# Designing a minibinder against an MGMT family protein

The binder covers a patch on an MGMT family protein from Solirubrobacterales. One side of the patch is a helical face rich in small, nonpolar side chains, and the other is a loop where a proline sits beside acidic residues.

Target sequence: MAGSANDARIRAQVLDIVRRLQVGRLTTHQAIGDELDVPARYVAYILSREDDPAVPVHRVVREDGSVGGGRRAAALRGALQVEGVPLDDRGRVTDLATRFERPVLDAESRADPATPPERSPLPER

Starting binder, 65 residues: NLSKSEEDIALIVEIIFRAAFYGGDYKEVLKLLRKLGKKGNLKEVVKRAIKVIKEIKKEEKEEAQ

Co-folded model of the target and the binder:
Amino acid sequence: MAGSANDARIRAQVLDIVRRLQVGRLTTHQAIGDELDVPARYVAYILSREDDPAVPVHRVVREDGSVGGGRRAAALRGALQVEGVPLDDRGRVTDLATRFERPVLDAESRADPATPPERSPLPER
Amino acid sequence: NLSKSEEDIALIVEIIFRAAFYGGDYKEVLKLLRKLGKKGNLKEVVKRAIKVIKEIKKEEKEEAQ
């Protein structure tokens, strides 16, 4: 198994992004994948295996607003509904664009967004 | 205030996820939710959570056959 340091780092970054999403705010597997330069399906895989009920995995949806299928689908939709997120007849989030937050990679803790990265000699990617 | 409400909503979500991920006796889970629902601002949210948990447990029972 390729349980490399790179895989562990990517999992930690995915979870860090997800843990910072607040109630009623959403992102997508594709958006996280784009930020971390990994396939969206790998992000979905990581989140599907997360067993910590305190991690708000329901706040990451597909770009069409749907949640994943399978055993967890009812819980994911229910969690969204409890947080006041509207779903259509097919279980898709209807107002994703208004709830969307772009993932932010914490390359160096991002402690001061008022200080532009241009003063840093390294890219913040 | 809003931060207290968010903590309560997060707890309700966590209860839903525990029911889905770990199983267990749903009667104790429903009892906890009803206690949370006594907070007036959570009454409708708790009603929805109870419905979700009943659906999760119904699906588990049907799959076990």
């Amino acid at each position: 198994m390729a349980g490399s340091a790179n895989d562990a780092r990517i999992r930690a970054q995915v979870l860090d992004i997800v843990r910072r999403l607040q109630v009623g705010r959403l992102t997508t597997h594709q958006a996280i994948g784009d930020e971390l330069d990994v396939p969206a399906r790998y992000v979905a895989y990581i989140l599907s295996r997360e067993d910590d009920p305190a991690v708000p995995v329901h706040r990451v949806v597909r770009e069409d607003g749907s949640v994943g299928g399978g055993r967890r689908a009812a819980a994911l939709r229910g969690a969204l509904q409890v947080e006041g997120v509207p779903l259509d007849d097919r279980g898709r989030v209807t107002d994703l664009a208004t709830r969307f937050e772009r993932p932010v990679l914490d390359a160096e803790s991002r402690a001061d967004p008022a200080t532009p990265p241009e003063r840093s000699p390294l890219p913040e990617r | 205030n809003l931060s207290k409400s968010e903590e309560d909503i997060a707890l309700i979500v966590e209860i839903i996820f525990r029911a889905a991920f770990y199983g267990g006796d749903y009667k104790e889970v429903l009892k906890l939710l009803r206690k949370l629902g006594k907070k007036g601002n959570l009454k409708e949210v708790v009603k929805r959570a109870i419905k979700v948990i009943k659906e999760i447990k119904k699906e588990e029972k049907e799959e076990a056959q």

In the starting complex, binder helix 1 lies against target V23, the D51–A54 loop and the helical face from R72 to E83. Binder helix 3 runs alongside, meeting target A75, G78, Q81 and V82. All structures and binding effects here are computed, and none comes from an experiment.

Every substitution is in the binder. Each variant is built from and compared with the reference, meaning the best design so far.

## 1. E14W and V45M

Together, E14W and V45M are expected to hurt binding. In helix 1, binder E14 rests against target P53 and A54, whereas W14 keeps only P53, and binder R18 also loses P53. In helix 3, M45 meets target V82 just as the valine does. The bulky indole may fit poorly beside the loop, but the two effects cannot be separated.

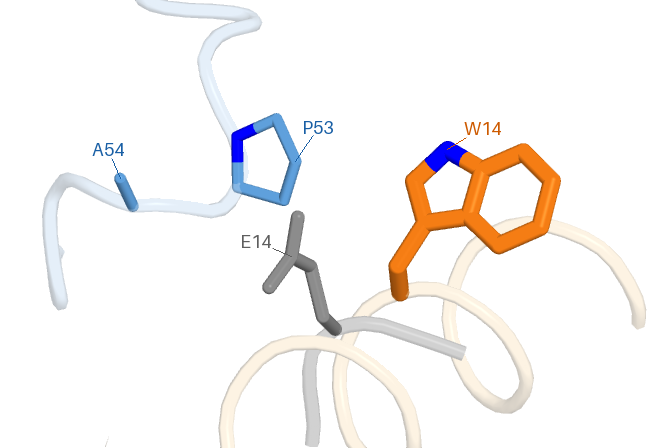
E14W beside target P53 and A54, with the old side chain in gray, the new one in orange and target residues in blue. Each close-up shows one of several predicted models, with close polar atoms joined by dashes; the text goes by what most predictions agree on, which may be fewer bonds.

## 2. F17Y

F17Y is predicted to destabilize the complex severely. Binder F17 sits at the center of the interface among target P53, V57, H58, A75, L76 and A79. With tyrosine, no reliable bound arrangement emerges. A plausible reason is that this mostly nonpolar pocket offers the added hydroxyl neither room nor a hydrogen-bonding partner.

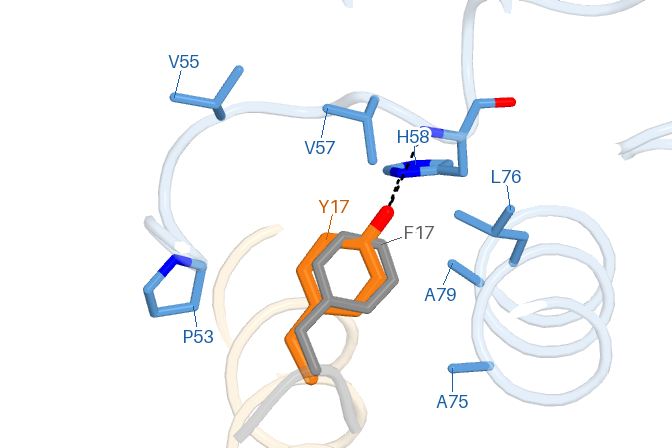
F17Y with target P53, V55, V57, H58, A75, L76 and A79.

## 3. V45A

Predicted affinity is essentially unchanged by V45A. The shorter side chain only grazes target V82, and binder R48 loses its contact with that residue too. The valine's packing therefore seems to contribute little. The starting design remains the reference.

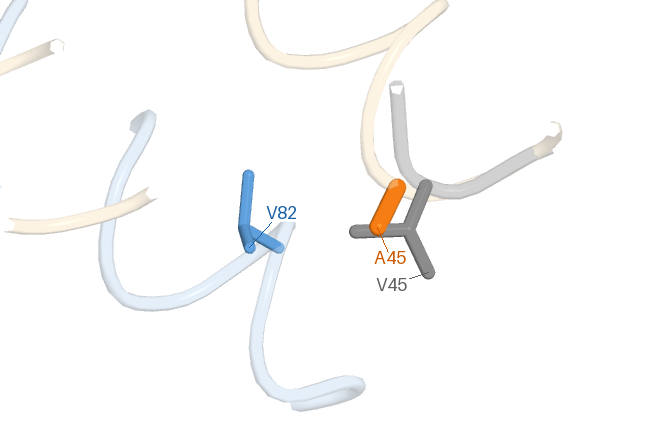
V45A next to target V82.

## 4. E6R, F21Y and I56K

Combining E6R, F21Y and I56K is expected to reduce affinity sharply. In the reference, binder E6 touches target V23, binder F21 lies against target D51, P53 and R72, and binder I56 covers target A75. The variant cannot be placed with confidence, so its contacts are unknown. A charged lysine over an alanine could be costly, though any of the three may be responsible.

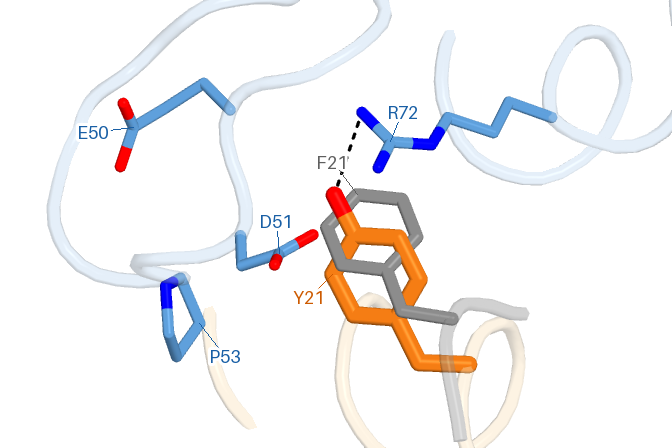
F21Y with target E50, D51, P53 and R72.

## 5. F21L and R48L

The pair F21L and R48L makes little difference to predicted binding. Binder L21 keeps target D51 and P53 but misses R72, and binder Y22 loses its hydrogen bond to the target D51 backbone. Binder L48 lies against target Q81 and V82 as the arginine does, suggesting that a nonpolar chain can fill the same role.

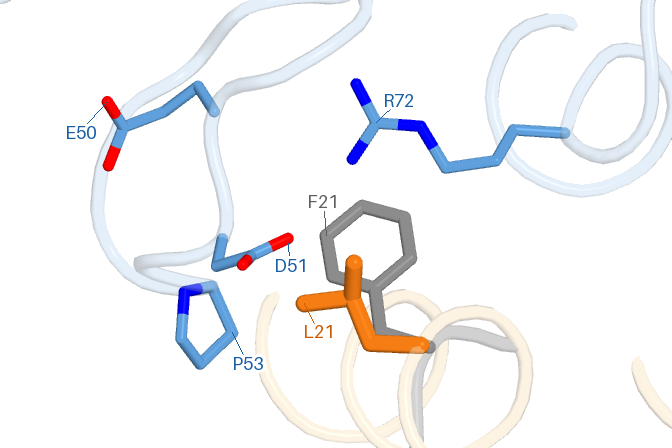
F21L with target E50, D51, P53 and R72.

## 6. A20L, F21H and R48D

With A20L, F21H and R48D, the complex is predicted to be about as stable as the reference. Binder A20 only brushes target A75, while L20 reaches R71, R72 and A75 and makes a backbone hydrogen bond to R71. Binder D48 hydrogen-bonds to target Q81, and binder E59 and E63 gain contacts around target R71.

In exchange, binder H21 retains only target D51, position 48 lets go of target V82, and the binder Y22 hydrogen bond disappears. Gains and losses may cancel.

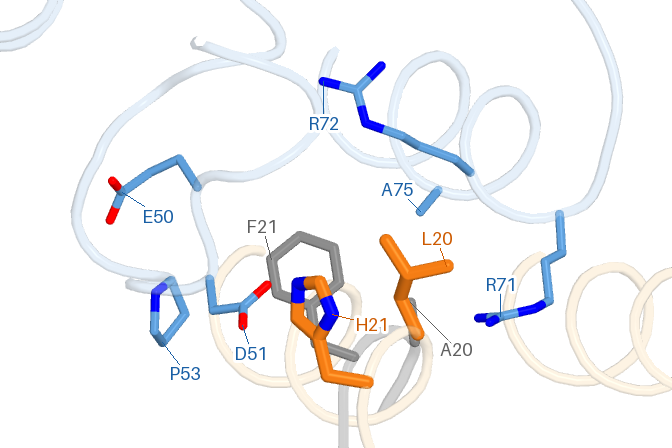
F21H and A20L with target E50, D51, P53, R71, R72 and A75.

## 7. I16T

I16T is expected to hurt binding badly. Binder I16 sits on target A75, but the smaller, polar threonine contacts V82 instead. Binder F17 also loses target H58 and A79, and binder I9 loses target E83. The isoleucine's nonpolar bulk appears to keep helix 1 seated, with the phenylalanine in its pocket.

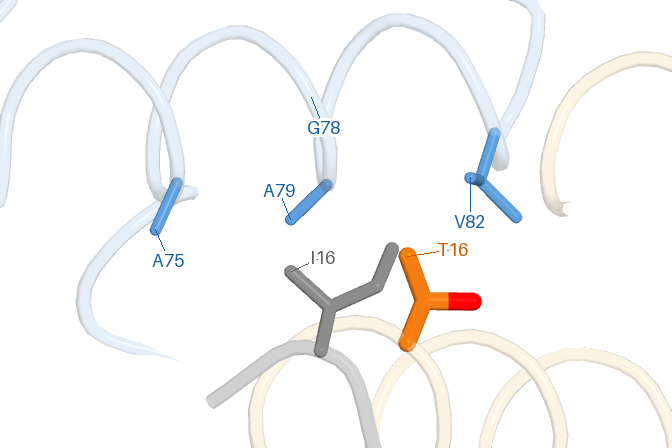
I16T with target A75, G78, A79 and V82.

## 8. E6R and I56Q

A large drop in affinity is predicted for E6R with I56Q. Binder R6 scarcely reaches target V23, and binder Q56 leaves target A75 for a glancing contact with R71. Binder F21 loses target D51 and P53, and binder R48 loses target Q81. Like variant 4, this combines arginine at 6 with a polar residue at 56, so neither can be blamed alone.

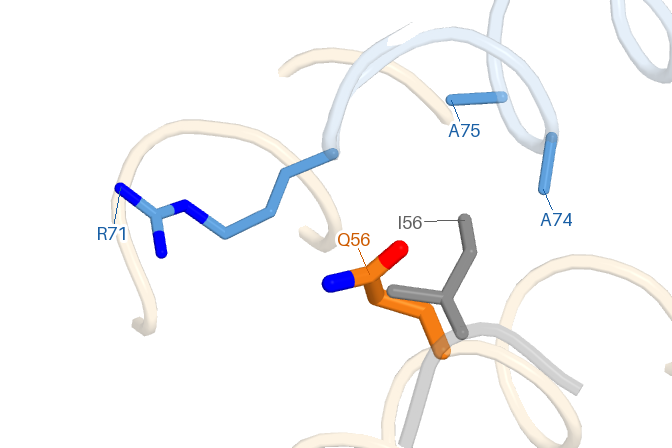
I56Q with target R71, A74 and A75.

## 9. I9R, A20L and F21M

I9R, A20L and F21M together are predicted to destabilize the complex greatly. No dependable binding geometry is found. Binder I9 normally lies against target V23 and E83, and arginine may suit that spot poorly despite the nearby acid. A20L is tolerated in variant 6, but here its effect cannot be separated from the others, including the loss of the binder F21 ring beside target P53.

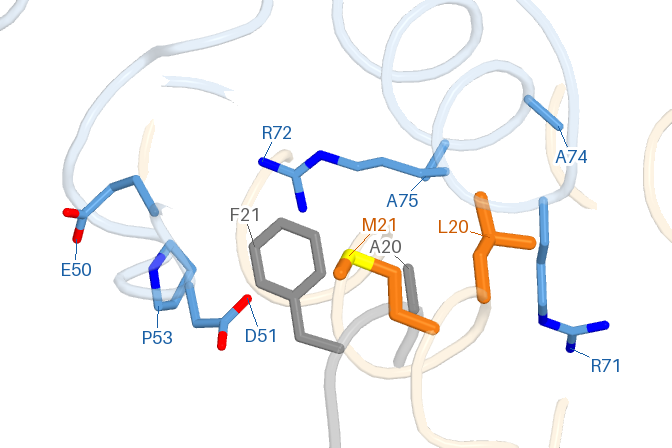
F21M and A20L with target E50, D51, P53, R71, R72, A74 and A75.

## 10. E14D, I16V and E63P

The combination of E14D, I16V and E63P is expected to reduce affinity. Binder D14 keeps target P53 but loses A54, binder V16 leaves target A75 and just grazes V82, and binder P63 gives up a faint contact with target R71. Binder F17 and R18 lose target P53, and binder F21 loses target D51.

Binder A20 now meets target A75, and binder R48 hydrogen-bonds to the backbone of target Q81 and V82, apparently without making up for the looser hold on the loop.

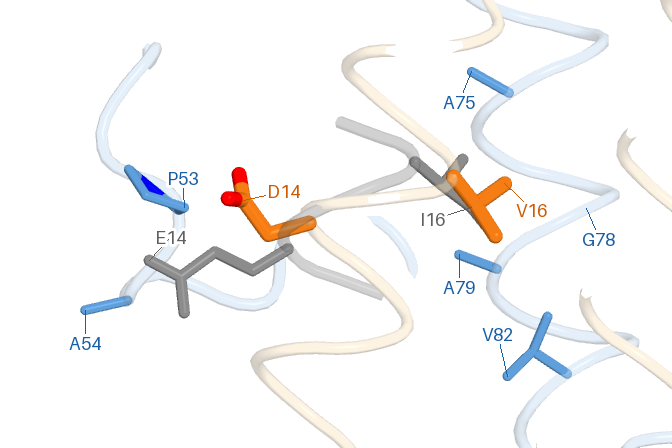
I16V and E14D with target P53, A54, A75, G78, A79 and V82.

## 11. R18Q and R48I

R18Q with R48I is expected to enhance affinity. Binder Q18 touches target P53 more lightly than the arginine, while binder I48 keeps target Q81 and V82. Isoleucine may suit the valine surface, and removing two positive charges could ease repulsion from target arginines. However, other replacements at 48 bring no net gain in variants 5 and 6, and neither substitution is tested alone. This variant becomes the reference.

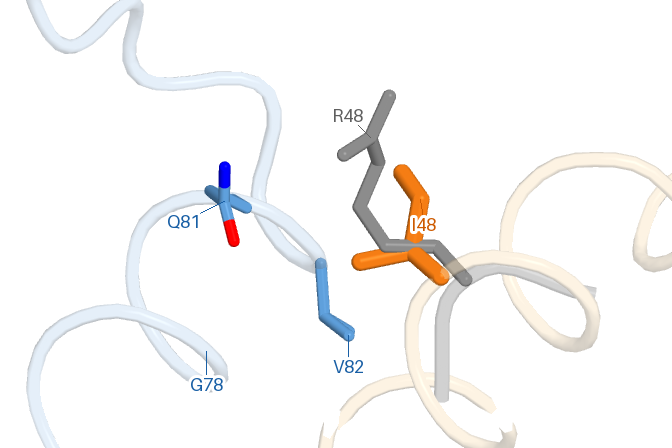
R48I with target G78, Q81 and V82.

## 12. V52T

On its own, V52T is predicted to stabilize the complex. Threonine has nearly the shape of valine and lies on target G78 in the same way, while binder E55 loses its contact with target A74. The contacts do not explain the gain. V52T is carried forward with R18Q and R48I.

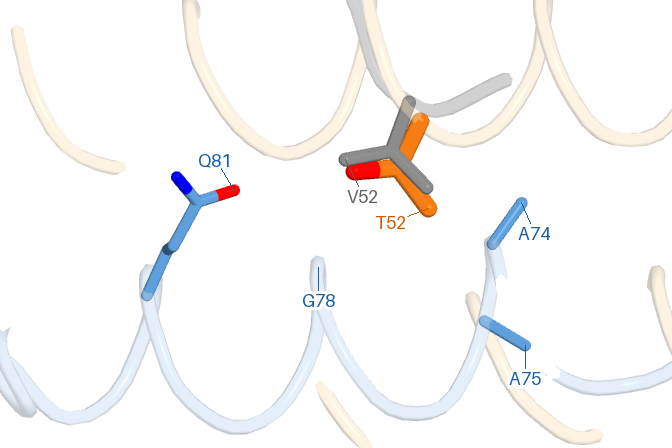
V52T with target A74, A75, G78 and Q81.

## 13. F21L

F21L alone is expected to neither help nor hurt. In the current reference, binder F21 contacts target D51, D52, P53 and R72, and leucine keeps all but D52. An aromatic ring seems unnecessary here, so the phenylalanine stays with no clear advantage.

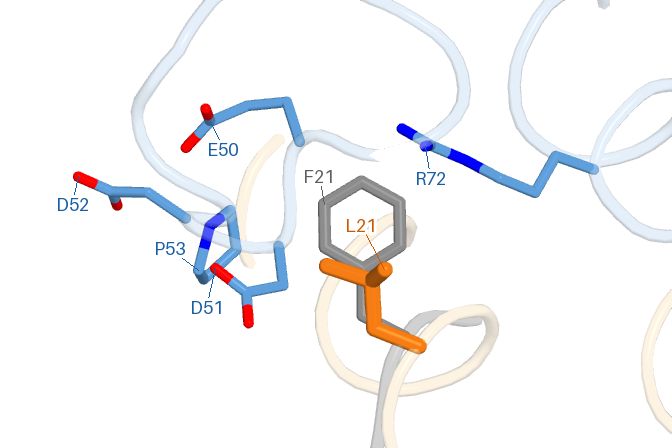
F21L with target E50, D51, D52, P53 and R72.

## 14. E63D

E63D leaves predicted stability about where it is. Binder E63, near the end of helix 3, forms a salt bridge with target R71, and aspartate preserves it. The long, flexible arginine can probably accommodate either acid.

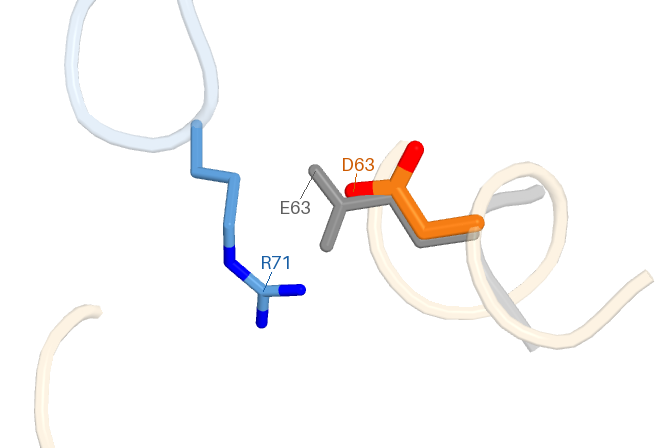
E63D beside target R71.

## 15. Q18T and A49G

No appreciable change in affinity is expected from Q18T with A49G. Binder position 18 only skims target P53 before and after, as does binder position 49 with target V82. Such marginal contacts likely leave little to lose.

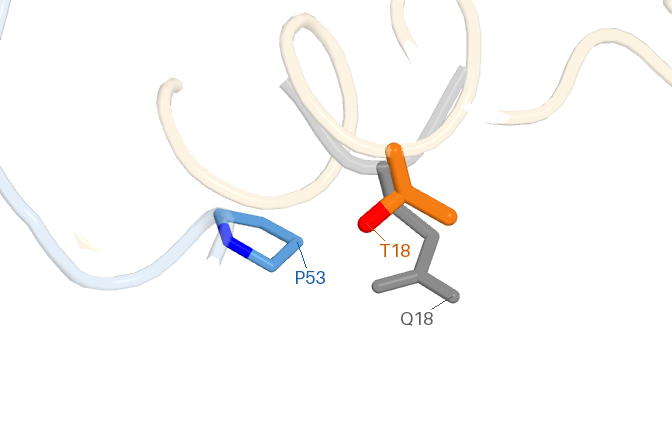
Q18T beside target P53.

## 16. L2M

L2M is predicted to be neutral for binding. Binder L2, in the N-terminal loop, brushes target Q22, and methionine makes no lasting contact. This end of the chain appears peripheral, and the reference is still variant 12.

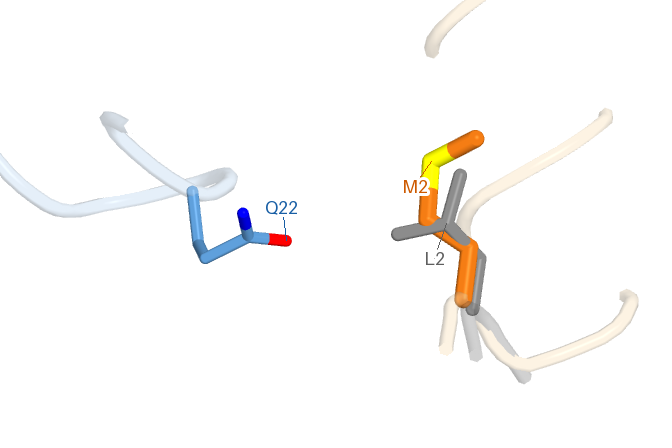
L2M near target Q22.

## 17. I12L and I16V

Pairing I12L with I16V is expected to hurt binding substantially. Binder L12 still meets target V82, binder V16 still meets target A75, and binder E55 regains target A74, so the contacts offer no clear explanation. Every variant that shrinks binder I16 fares worse, which hints that its volume matters, though I12L may contribute.

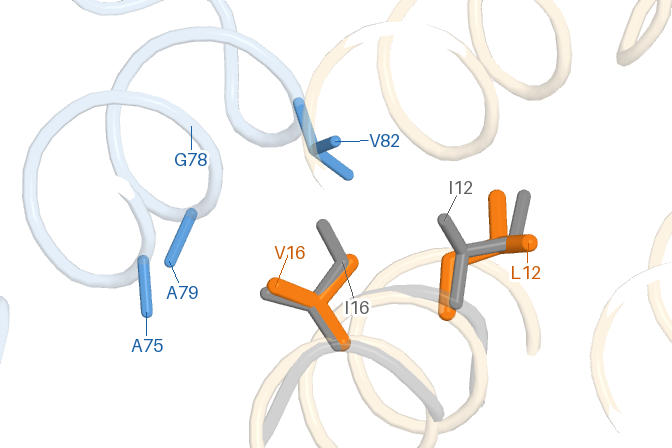
I16V and I12L with target A75, G78, A79 and V82.

## 18. A10I, A19V and E55Q

A10I, A19V and E55Q are together expected to help binding. Binder A10 has no stable contact, whereas I10 reaches target V23. Binder Q55 settles against target A74, which the glutamate only grazes, and position 19 stays off the target. Added nonpolar packing is a likely source of the gain, but no single substitution can be credited. All three are kept.

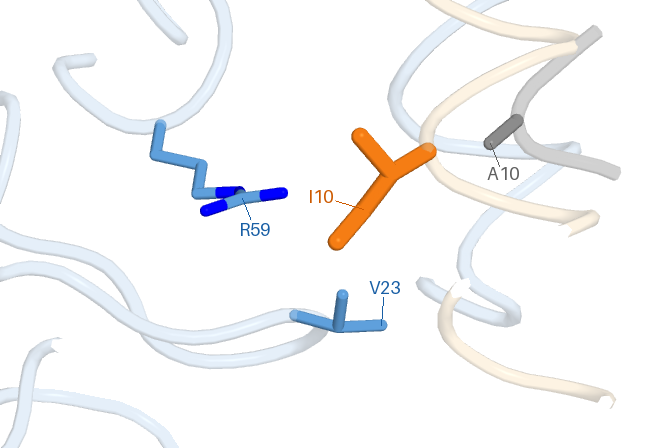
A10I with target V23 and R59.

## The resulting design

Variant 18 is the best overall, carrying A10I, R18Q, A19V, R48I, V52T and E55Q. Its interface is modelled with confidence, and it is predicted to bind far better than the starting design.

Final binder: NLSKSEEDIILIVEIIFQVAFYGGDYKEVLKLLRKLGKKGNLKEVVKIAIKTIKQIKKEEKEEAQ

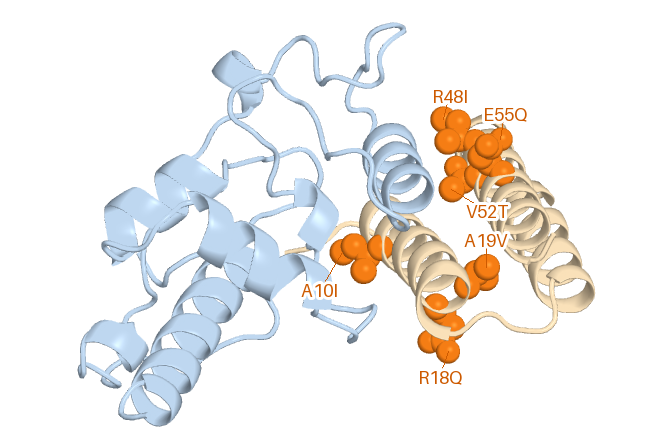
The final complex, with the target in pale blue, the binder in pale orange and side chains that differ from the start as orange spheres.

## What this target wants

The predictions favor a nonpolar core on binder helix 1: phenylalanine at 17 in the pocket between target P53 and A79, isoleucine at 16 on target A75, and I9, I12 and V13 along target V82 and E83. Binder I10 extends this surface to target V23. At the target loop, binder position 21 accepts phenylalanine or leucine, and binder Y22 hydrogen-bonds to the D51 backbone.

On helix 3, the favored design places uncharged I48, T52, Q55 and I56 along the target's A74–V82 face. Binder positions 2, 45 and 49 appear tolerant, and either acid serves at 63.

The clearest things to avoid are tyrosine at binder position 17 and threonine at 16. Valine at 16, leucine at 12, arginine at 6 or 9, polar residues at 56 and replacements of E14 also warrant caution, although they are disfavored only in combination with other substitutions.